# Side-chain swaps in a minibinder against a gamma-glutamylcyclotransferase family protein

The surface covered by this 70-residue minibinder consists mostly of helices and loops, with aromatic, aliphatic and charged side chains intermingled. It belongs to a gamma-glutamylcyclotransferase family protein from *Macrostomum lignano*. All structures and binding outcomes here are computed, not measured.

Target sequence: MSSVHADAEDGSNTAALQQPQHLVFVYGTLKSGQPNNARLLEYMDSDISVVGKAVTRYPYPLVLATDYNVPFLINEICYTAKRVSGELFSVSSHALAFLDYVESTPTLYCRERIEVDLQIATAADPPDDVASSAETGQPGKQPSELMDSAASVESRWCWCYFLAHHNPNLVAPPFYSEYDSAKTPMRLNIQSLTQQDEEQIKRVIAKEVQIMPM

Starting binder: GFEREMDSLIAQLYAKAKFEQQERFVDASVEKHKSMLKNATGANRKAVEREVIKEQKKALKALEVSDPFA

The two are predicted to dock like this:
């Protein structure tokens, strides 16, 4: 916990010192439980919070590219692709600058706006034994038509790191709705790589996904 | 003291930043750390000073990361 300046009582110096919060949709290795989440939070734990699960408003191609199975989202709405599941983060400007750096923005990834449907946990989310009590209509389940619709979602515009450009051959099935390293392991052992190794691997990946073969 | 150590770490951060994106990350880090200190007084000051040093050292290590994270 490093938010002692958050105790500055907003009424004393809020306009000059407050960093804006930014919404970022993550769909790949940065999601909770995925290979780079712990490493991201090692450096940015005080600057990132999870808002919730989200799904892209429209279908976009999510591909696993190269022999390393690296996830890339392509900024082209594609109705033969799928809506992509991920997480919405709230990040400080400090964390946004870090993400721009580690995603090699704007050459490998570019940061662009996207619309996502953020899943809102309802107070009436039934537990595992819900089948018996869902019809009682008790607190938190009061019947406005909007409150009784399915799981509550709210549309959000947010940042997303798309592949900045791609060779035409990259956009090909299979298209994924979700990245899960347990099902398609990333073929990189990122914990054992030096910074020089990581930079070299990133250049090989960029060449393969962004450059037309001769 | 604290101010000398902080100034030394800030200099190291800027020396380590080789690209524009890294420089912007260092700028954002320094701004955050200066903001943390601005209203830290009395008994809370030393705890904030320790956290700033800890975060500056983490930022130095963060400049070594270059993985694709998306």
């Amino acid at each position: 916990m490093s938010s002692v300046h958050a105790d500055a009582e907003d009424g004393s110096n809020t306009a000059a010192l407050q960093q804006p919060q930014h919404l970022v949709f993550v769909y790949g290795t940065l999601k909770s439980g995925q290979p780079n989440n712990a490493r991201l939070l090692e450096y940015m734990d005080s600057d990132i919070s999870v808002v919730g699960k989200a799904v892209t408003r429209y279908p976009y191609p999510l591909v696993l590219a190269t022999d390393y199975n690296v996830p890339f989202l392509i900024n082209e709405i594609c109705y033969t692709a799928k809506r992509v599941s991920g997480e919405l983060f709230s990040v400080s400007s400090h964390a946004l600058a870090f993400l721009d750096y580690v995603e090699s923005t704007p050459t490998l990834y570019c940061r662009e706006r996207i619309e996502v449907d953020l899943q809102i946990a309802t107070a009436a989310d039934p537990p595992d034994d819900v089948a018996s009590s869902a019809e009682t209509g008790q607190p938190g389940k009061q019947p406005s038509e909007l409150m009784d619709s399915a799981a509550s979602v709210e549309s959000r515009w947010c940042w997303c790191y798309f592949l900045a450009h791609h060779n035409p051959n990259l956009v090909a099935p299979p298209f994924y709705s979700e990245y899960d390293s347990a099902k398609t392991p990333m073929r990189l052992n990122i914990q054992s790589l030096t910074q020089q190794d990581e930079e070299q691997i990133k250049r090989v990946i960029a060449k393969e996904v962004q450059i037309m073969p001769m | 003291g604290f101010e000398r150590e902080m100034d030394s770490l800030i200099a190291q951060l800027y020396a380590k930043a080789k690209f524009e994106q890294q420089e912007r990350f260092v700028d954002a880090s320094v701004e955050k750390h200066k903001s943390m200190l601005k209203n830290a007084t009395g008994a809370n000051r030393k705890a904030v000073e320790r956290e700033v040093i800890k975060e500056q050292k983490k930022a130095l290590k963060a400049l070594e990361v270059s993985d694709p994270f998306a």

The binder meets this surface with helices 2 and 3 and its C-terminal tail. Every swap is in the binder, and each design is built on the running best, initially the starting sequence.

## 1. p.Asp67Ile

Judged against the running best, p.Asp67Ile confers improved predicted binding. In the binder's tail, Asp67 lies against the like-charged target Glu198, whereas Ile67 only grazes target Asn36, Arg39 and Val102. Relief of repulsion is a likely explanation. Ile67 is carried forward.

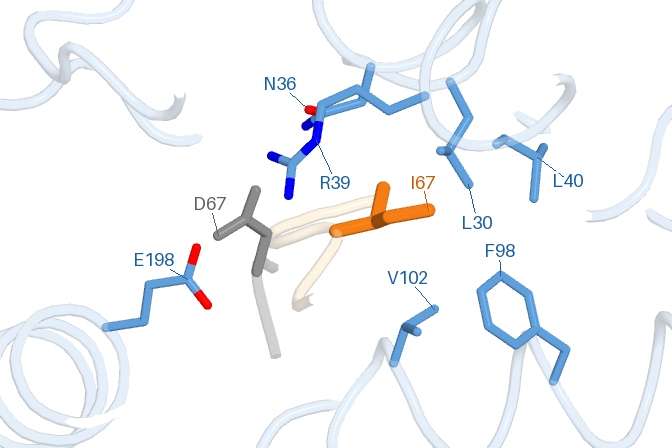
The p.Asp67Ile swap, with the old side chain gray, the new one orange, and target residues including Arg39, Val102 and Glu198 blue. Throughout, dashed lines are the polar contacts of just the one model drawn; the text goes by what most predictions agree on, which may be fewer bonds.

## 2. p.Phe25Trp and p.Phe69Gln

Following p.Phe25Trp and p.Phe69Gln, the target is predicted to be bound far worse than by the running best. On binder helix 2, Trp25 keeps the old contacts, reaches target Tyr101 and hydrogen-bonds to target His94. In the tail, Gln69 loses target Ile205. Either swap could be responsible, and both are dropped.

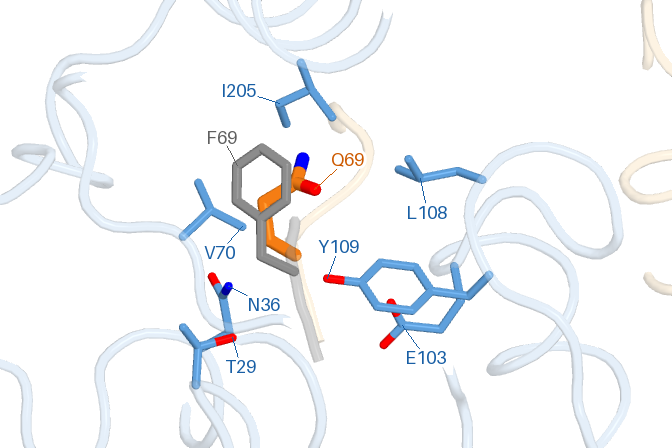
The p.Phe69Gln swap with target Thr29, Val70 and Ile205.

## 3. p.Ala70Thr

The p.Ala70Thr variant has predicted binding on par with the running best. The binder's last residue trades packing against target Tyr27 and Tyr109 for Leu30 and Glu103, and its backbone changes hydrogen-bond partners. These exchanges may roughly cancel. Ala70 stays.

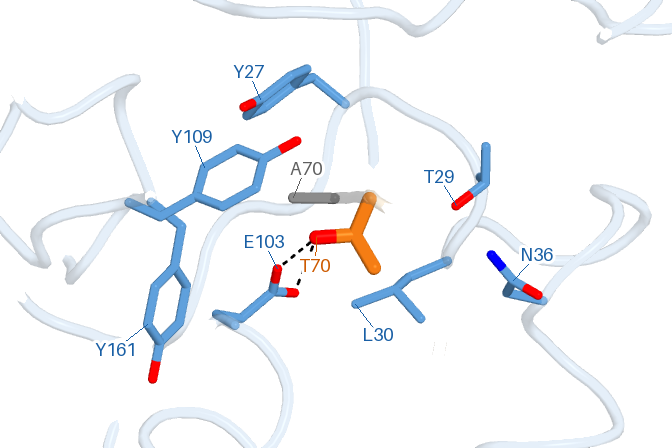
The p.Ala70Thr swap with target Tyr27, Leu30, Glu103 and Tyr109.

## 4. p.Val65Gln

Against the running best, p.Val65Gln confers essentially no change in predicted binding. This tail position stops resting on target Arg39 and Tyr43 but keeps its backbone hydrogen bond to target Tyr101, which may matter more. Val65 stays.

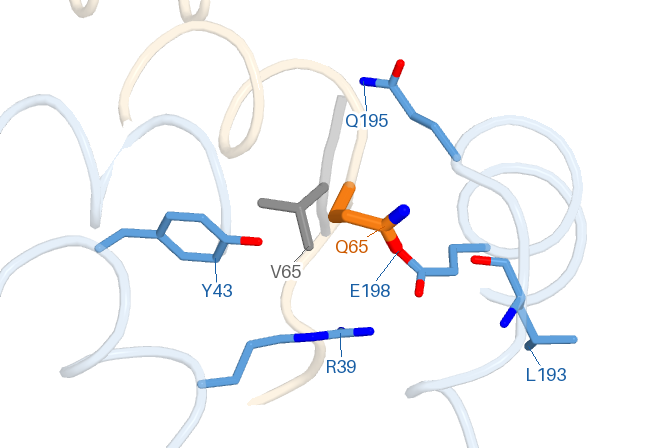
The p.Val65Gln swap with target Arg39 and Tyr43.

## 5. p.Gln21Tyr

Following p.Gln21Tyr, the target is expected to be bound far worse. Gln21, on binder helix 2, touches target Tyr101 and Thr105 and hydrogen-bonds to the Thr105 backbone. Tyrosine keeps only the Tyr101 contact, perhaps because its rigid ring cannot place a donor where the amide does. Gln21 stays.

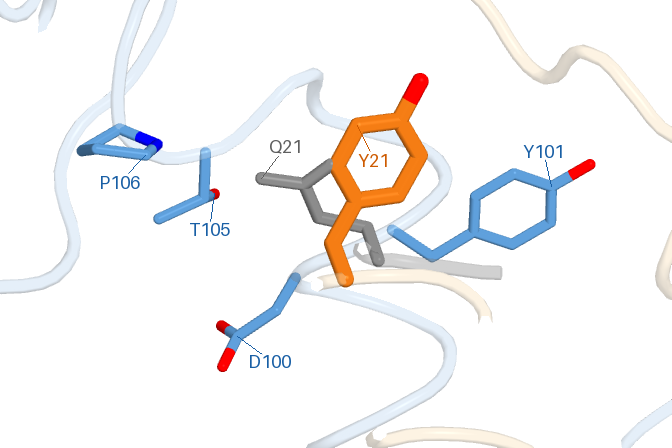
The p.Gln21Tyr swap with target Tyr101 and Thr105.

## 6. p.Phe69His

For the p.Phe69His variant, computed binding is weaker than that of the running best. The backbone hydrogen bond to target Thr29 survives, but the ring leaves target Val70 and Ile205 for Leu108, Tyr109 and Lys202. A smaller, more polar ring probably suits the original aliphatic partners less well. Phe69 stays.

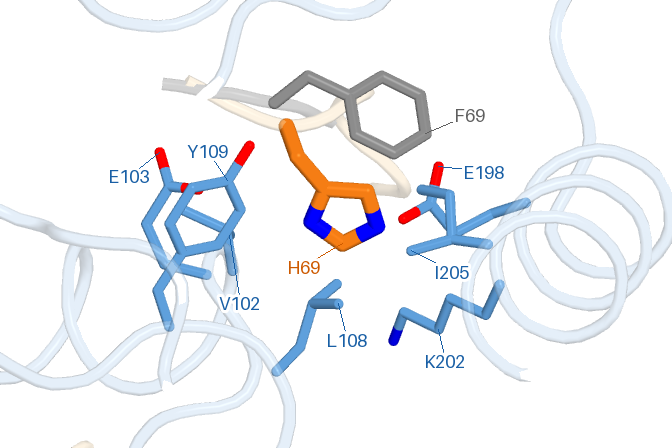
The p.Phe69His swap with target Leu108, Tyr109, Lys202 and Ile205.

## 7. p.Ala40Leu

Judged against the running best, p.Ala40Leu leaves predicted binding about the same. Neither side chain makes lasting contact with the target from this binder loop. Contacts shift elsewhere, including a new salt bridge from binder Asp7 to target Lys207, without evident net benefit. Ala40 stays.

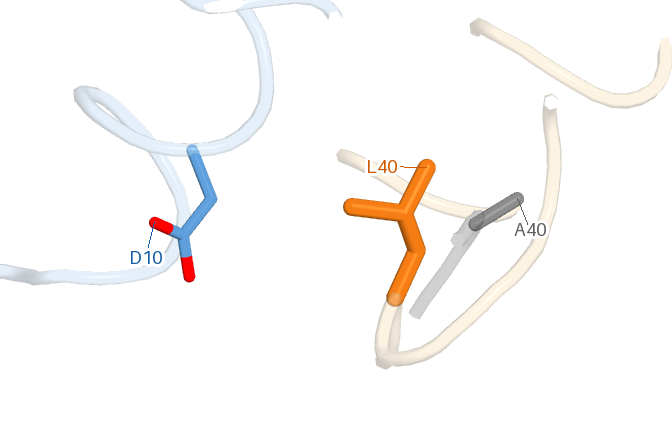
The p.Ala40Leu swap with target Asp10, the old binder overlaid on the new pose.

## 8. p.Gln22Ala

Following p.Gln22Ala, the target is predicted to be bound about as well as before. This helix 2 position loses its hydrogen bond to target Tyr101 but still touches that residue, suggesting that the bond is dispensable. Gln22 stays.

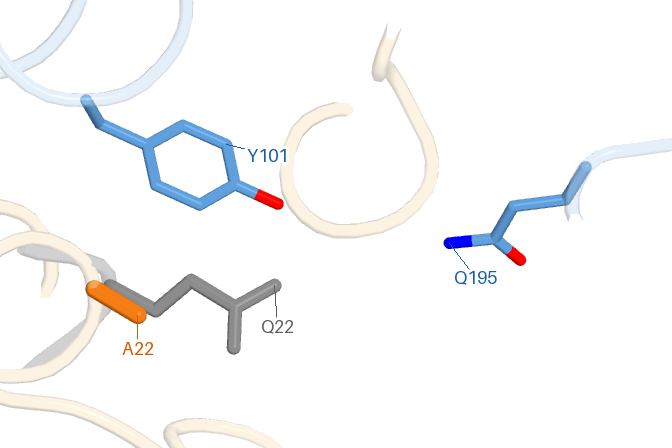
The p.Gln22Ala swap with target Tyr101 and Gln195.

## 9. p.Glu55Lys

The p.Glu55Lys variant has weaker modelled binding than the running best. On binder helix 3, both side chains merely brush target Ser46. However, binder Lys58 loses its salt bridge to target Asp45, so the charge reversal may act indirectly. Glu55 stays.

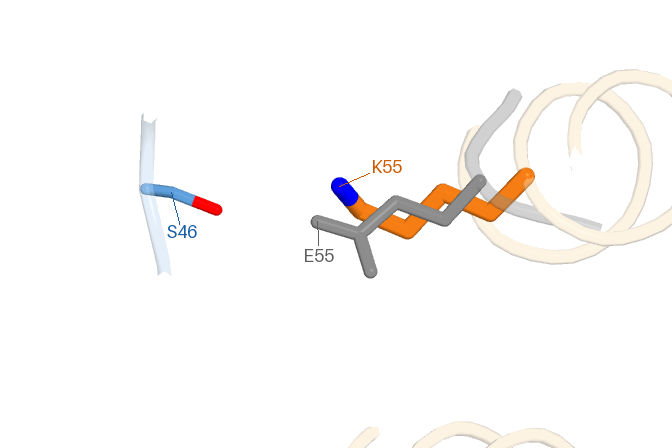
The p.Glu55Lys swap with target Ser46.

## 10. p.Phe19Asp and p.Glu64Asp

Against the running best, p.Phe19Asp and p.Glu64Asp together confer improved predicted binding. Binder loop position 19 has no stable target contact before or after, and position 64 on helix 3 only skims target Tyr101 and Gln195 either way. The contacts do not explain the gain, and neither swap can take sole credit. Both are carried forward.

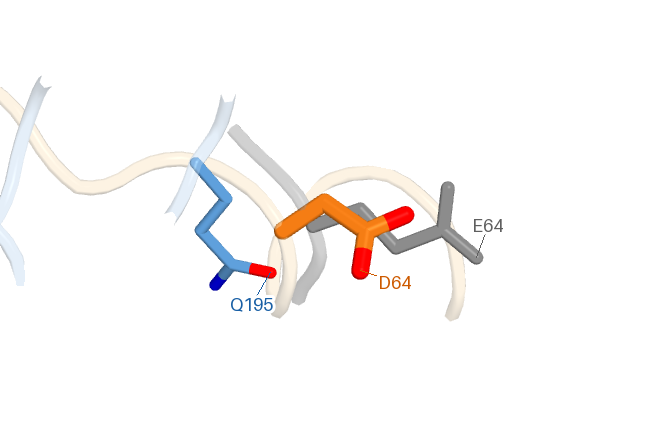
The p.Glu64Asp swap with target Gln195.

## 11. p.Ser29Val and p.Ile67Lys

Following p.Ser29Val and p.Ile67Lys, the target is expected to be bound far worse. On binder helix 2, Val29 touches target His94 but lacks the hydroxyl with which serine hydrogen-bonds to it. In the tail, Lys67 puts a positive charge against target Arg39, where isoleucine is neutral. Both changes plausibly hurt, and neither is kept.

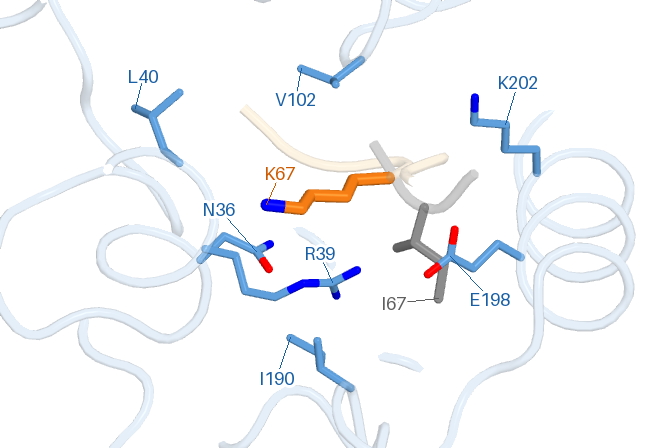
The p.Ile67Lys swap with target Arg39, Val102 and Glu198.

## 12. p.Glu55Met

For the p.Glu55Met variant, predicted binding is weaker than that of the running best. Contact with target Ser46 remains marginal, while distant binder Ser66 loses its hold on target Glu198. Neutral and positive replacements both fare worse, hinting that the negative charge helps, though local contacts do not show how. Glu55 stays.

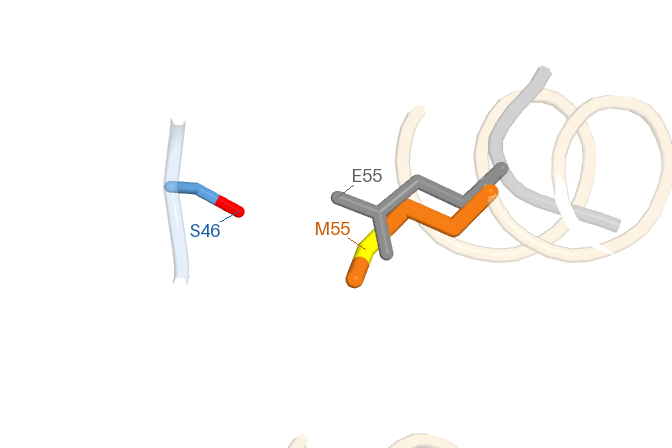
The p.Glu55Met swap with target Ser46.

## 13. p.Phe25Glu and p.Ile67Tyr

Judged against the running best, p.Phe25Glu and p.Ile67Tyr confer greatly diminished predicted binding. Beforehand, binder Phe25 sits among target Met44, His94, Ala97 and Phe98, and binder Ile67 leans on target Arg39. Neither replacement can be placed reliably. A charge in that largely nonpolar patch could be costly, but the tyrosine may also contribute. Both are dropped.

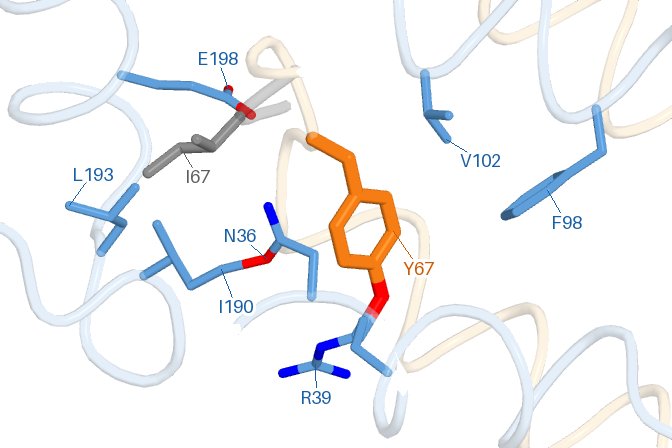
The p.Ile67Tyr swap with target Arg39, Val102 and Glu198.

## 14. p.Ser29Asn and p.Lys61Ile

Following p.Ser29Asn and p.Lys61Ile, the target is predicted to be bound far worse. Binder Asn29 still hydrogen-bonds to target His94, and position 61 on helix 3 still only grazes target Tyr43. As in design 11, binder Lys32 loses its hydrogen bond to target Ser46. Extra bulk at position 29 may be the common cause, although neither design isolates it. Neither swap is kept.

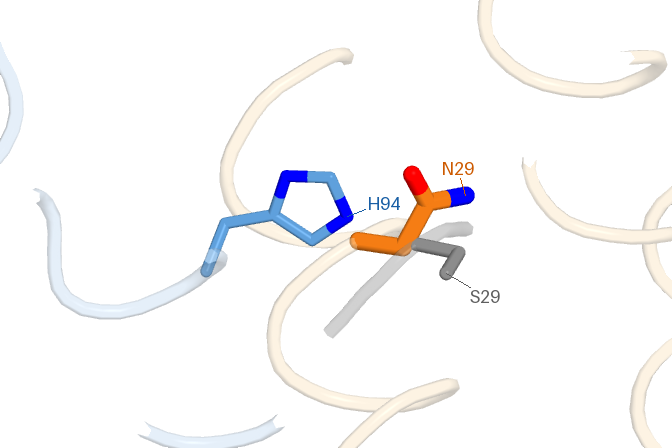
The p.Ser29Asn swap with target His94.

## 15. p.Leu63Trp

The p.Leu63Trp variant has far weaker computed binding than the running best. Near the end of binder helix 3, tryptophan presses against target Tyr101, and its backbone hydrogen bond moves from that residue to target Gln195. Binder Val65 also loses its backbone bond to target Tyr101, suggesting that the large ring displaces the start of the tail. Leu63 stays.

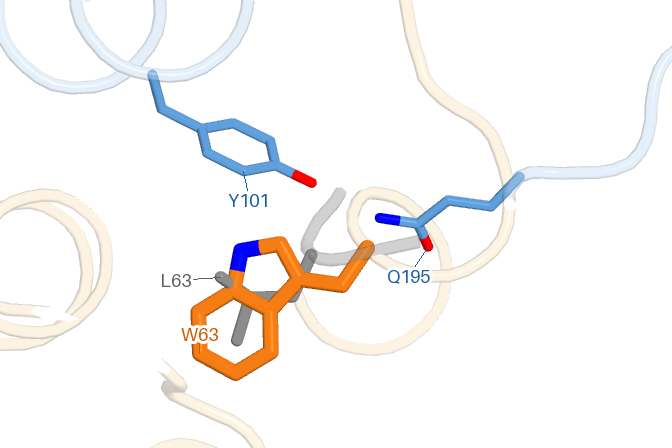
The p.Leu63Trp swap with target Tyr101 and Gln195.

## 16. p.Lys61Arg and p.Phe69Arg

Against the running best, p.Lys61Arg and p.Phe69Arg confer diminished predicted binding. Binder position 61 remains at the fringe of target Tyr43. Binder Arg69 keeps target Thr29 and Val70 but loses Leu108 and Ile205. This fits the nonpolar preference inferred from design 6, though the paired effects cannot be separated. Both are dropped.

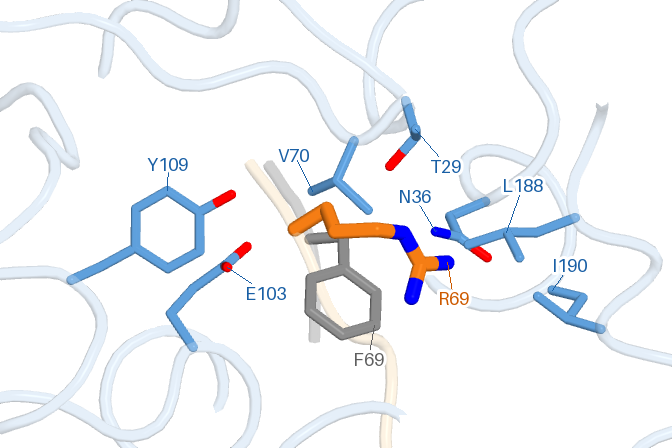
The p.Phe69Arg swap with target Thr29, Val70 and Tyr109.

## 17. p.Phe25Tyr

Following p.Phe25Tyr, the target is expected to be bound about as well as by the running best. The ring loses target Met44 but remains against His94, Ala97 and Phe98, so this patch seems to tolerate an added hydroxyl. Phe25 stays.

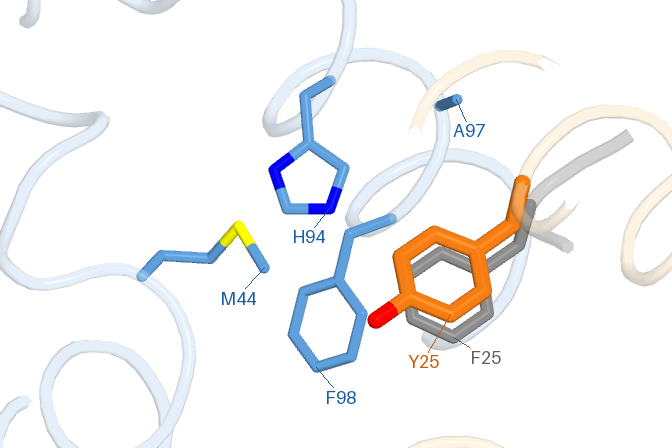
The p.Phe25Tyr swap with target Met44, His94, Ala97 and Phe98.

## 18. p.Pro68Met

For the p.Pro68Met variant, predicted binding is stronger than that of the running best. In the tail, Pro68 makes only glancing contacts. Methionine nestles among target Leu30, Asn36, Arg39, Leu40, Phe98 and Val102, and forms a backbone-to-backbone hydrogen bond with Val102. Its flexible nonpolar side chain and its backbone NH, which proline lacks, may both help. Met68 is kept.

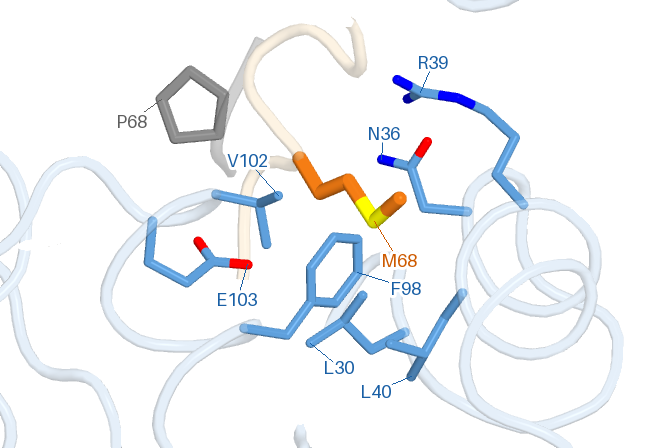
The p.Pro68Met swap with target Leu30, Leu40, Phe98 and Val102.

## The final design and what the target wants

The best design overall carries p.Phe19Asp, p.Glu64Asp, p.Asp67Ile and p.Pro68Met, and its predicted binding is far better than that of the starting binder.

Final binder: GFEREMDSLIAQLYAKAKDEQQERFVDASVEKHKSMLKNATGANRKAVEREVIKEQKKALKALDVSIMFA

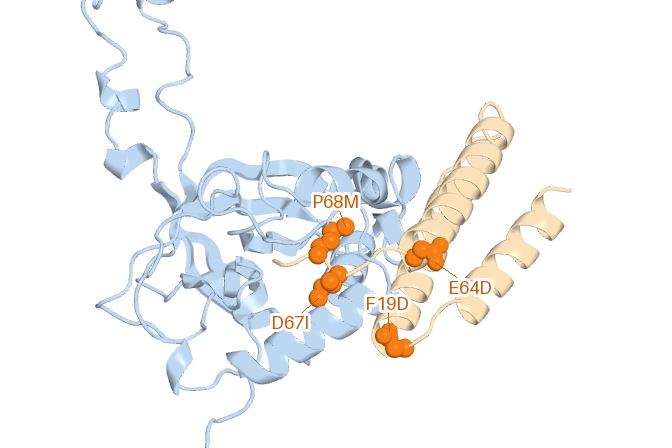
The final complex, with the target pale blue, the binder pale orange, and side chains that differ from the start as orange spheres.

The predictions favor a nonpolar stretch in the binder's tail: uncharged Ile67 beside target Glu198, Met68 reaching target Leu30, Leu40 and Val102, and Phe69 against target Val70 and Ile205. On binder helix 2, they favor the amide of Gln21, phenylalanine or tyrosine at 25 and, less certainly, a small serine at 29. On helix 3, they favor Glu55 and Leu63, with backbone hydrogen bonds to target Tyr101 intact. Binder Asp19 and Asp64 are supported only as a pair.

Single swaps argue against tyrosine at binder position 21, lysine or methionine at 55, tryptophan at 63, aspartate at 67, proline at 68 and histidine at 69. More tentatively, paired swaps suggest avoiding glutamate at 25, extra bulk at 29, lysine at 67 and other polar side chains at 69.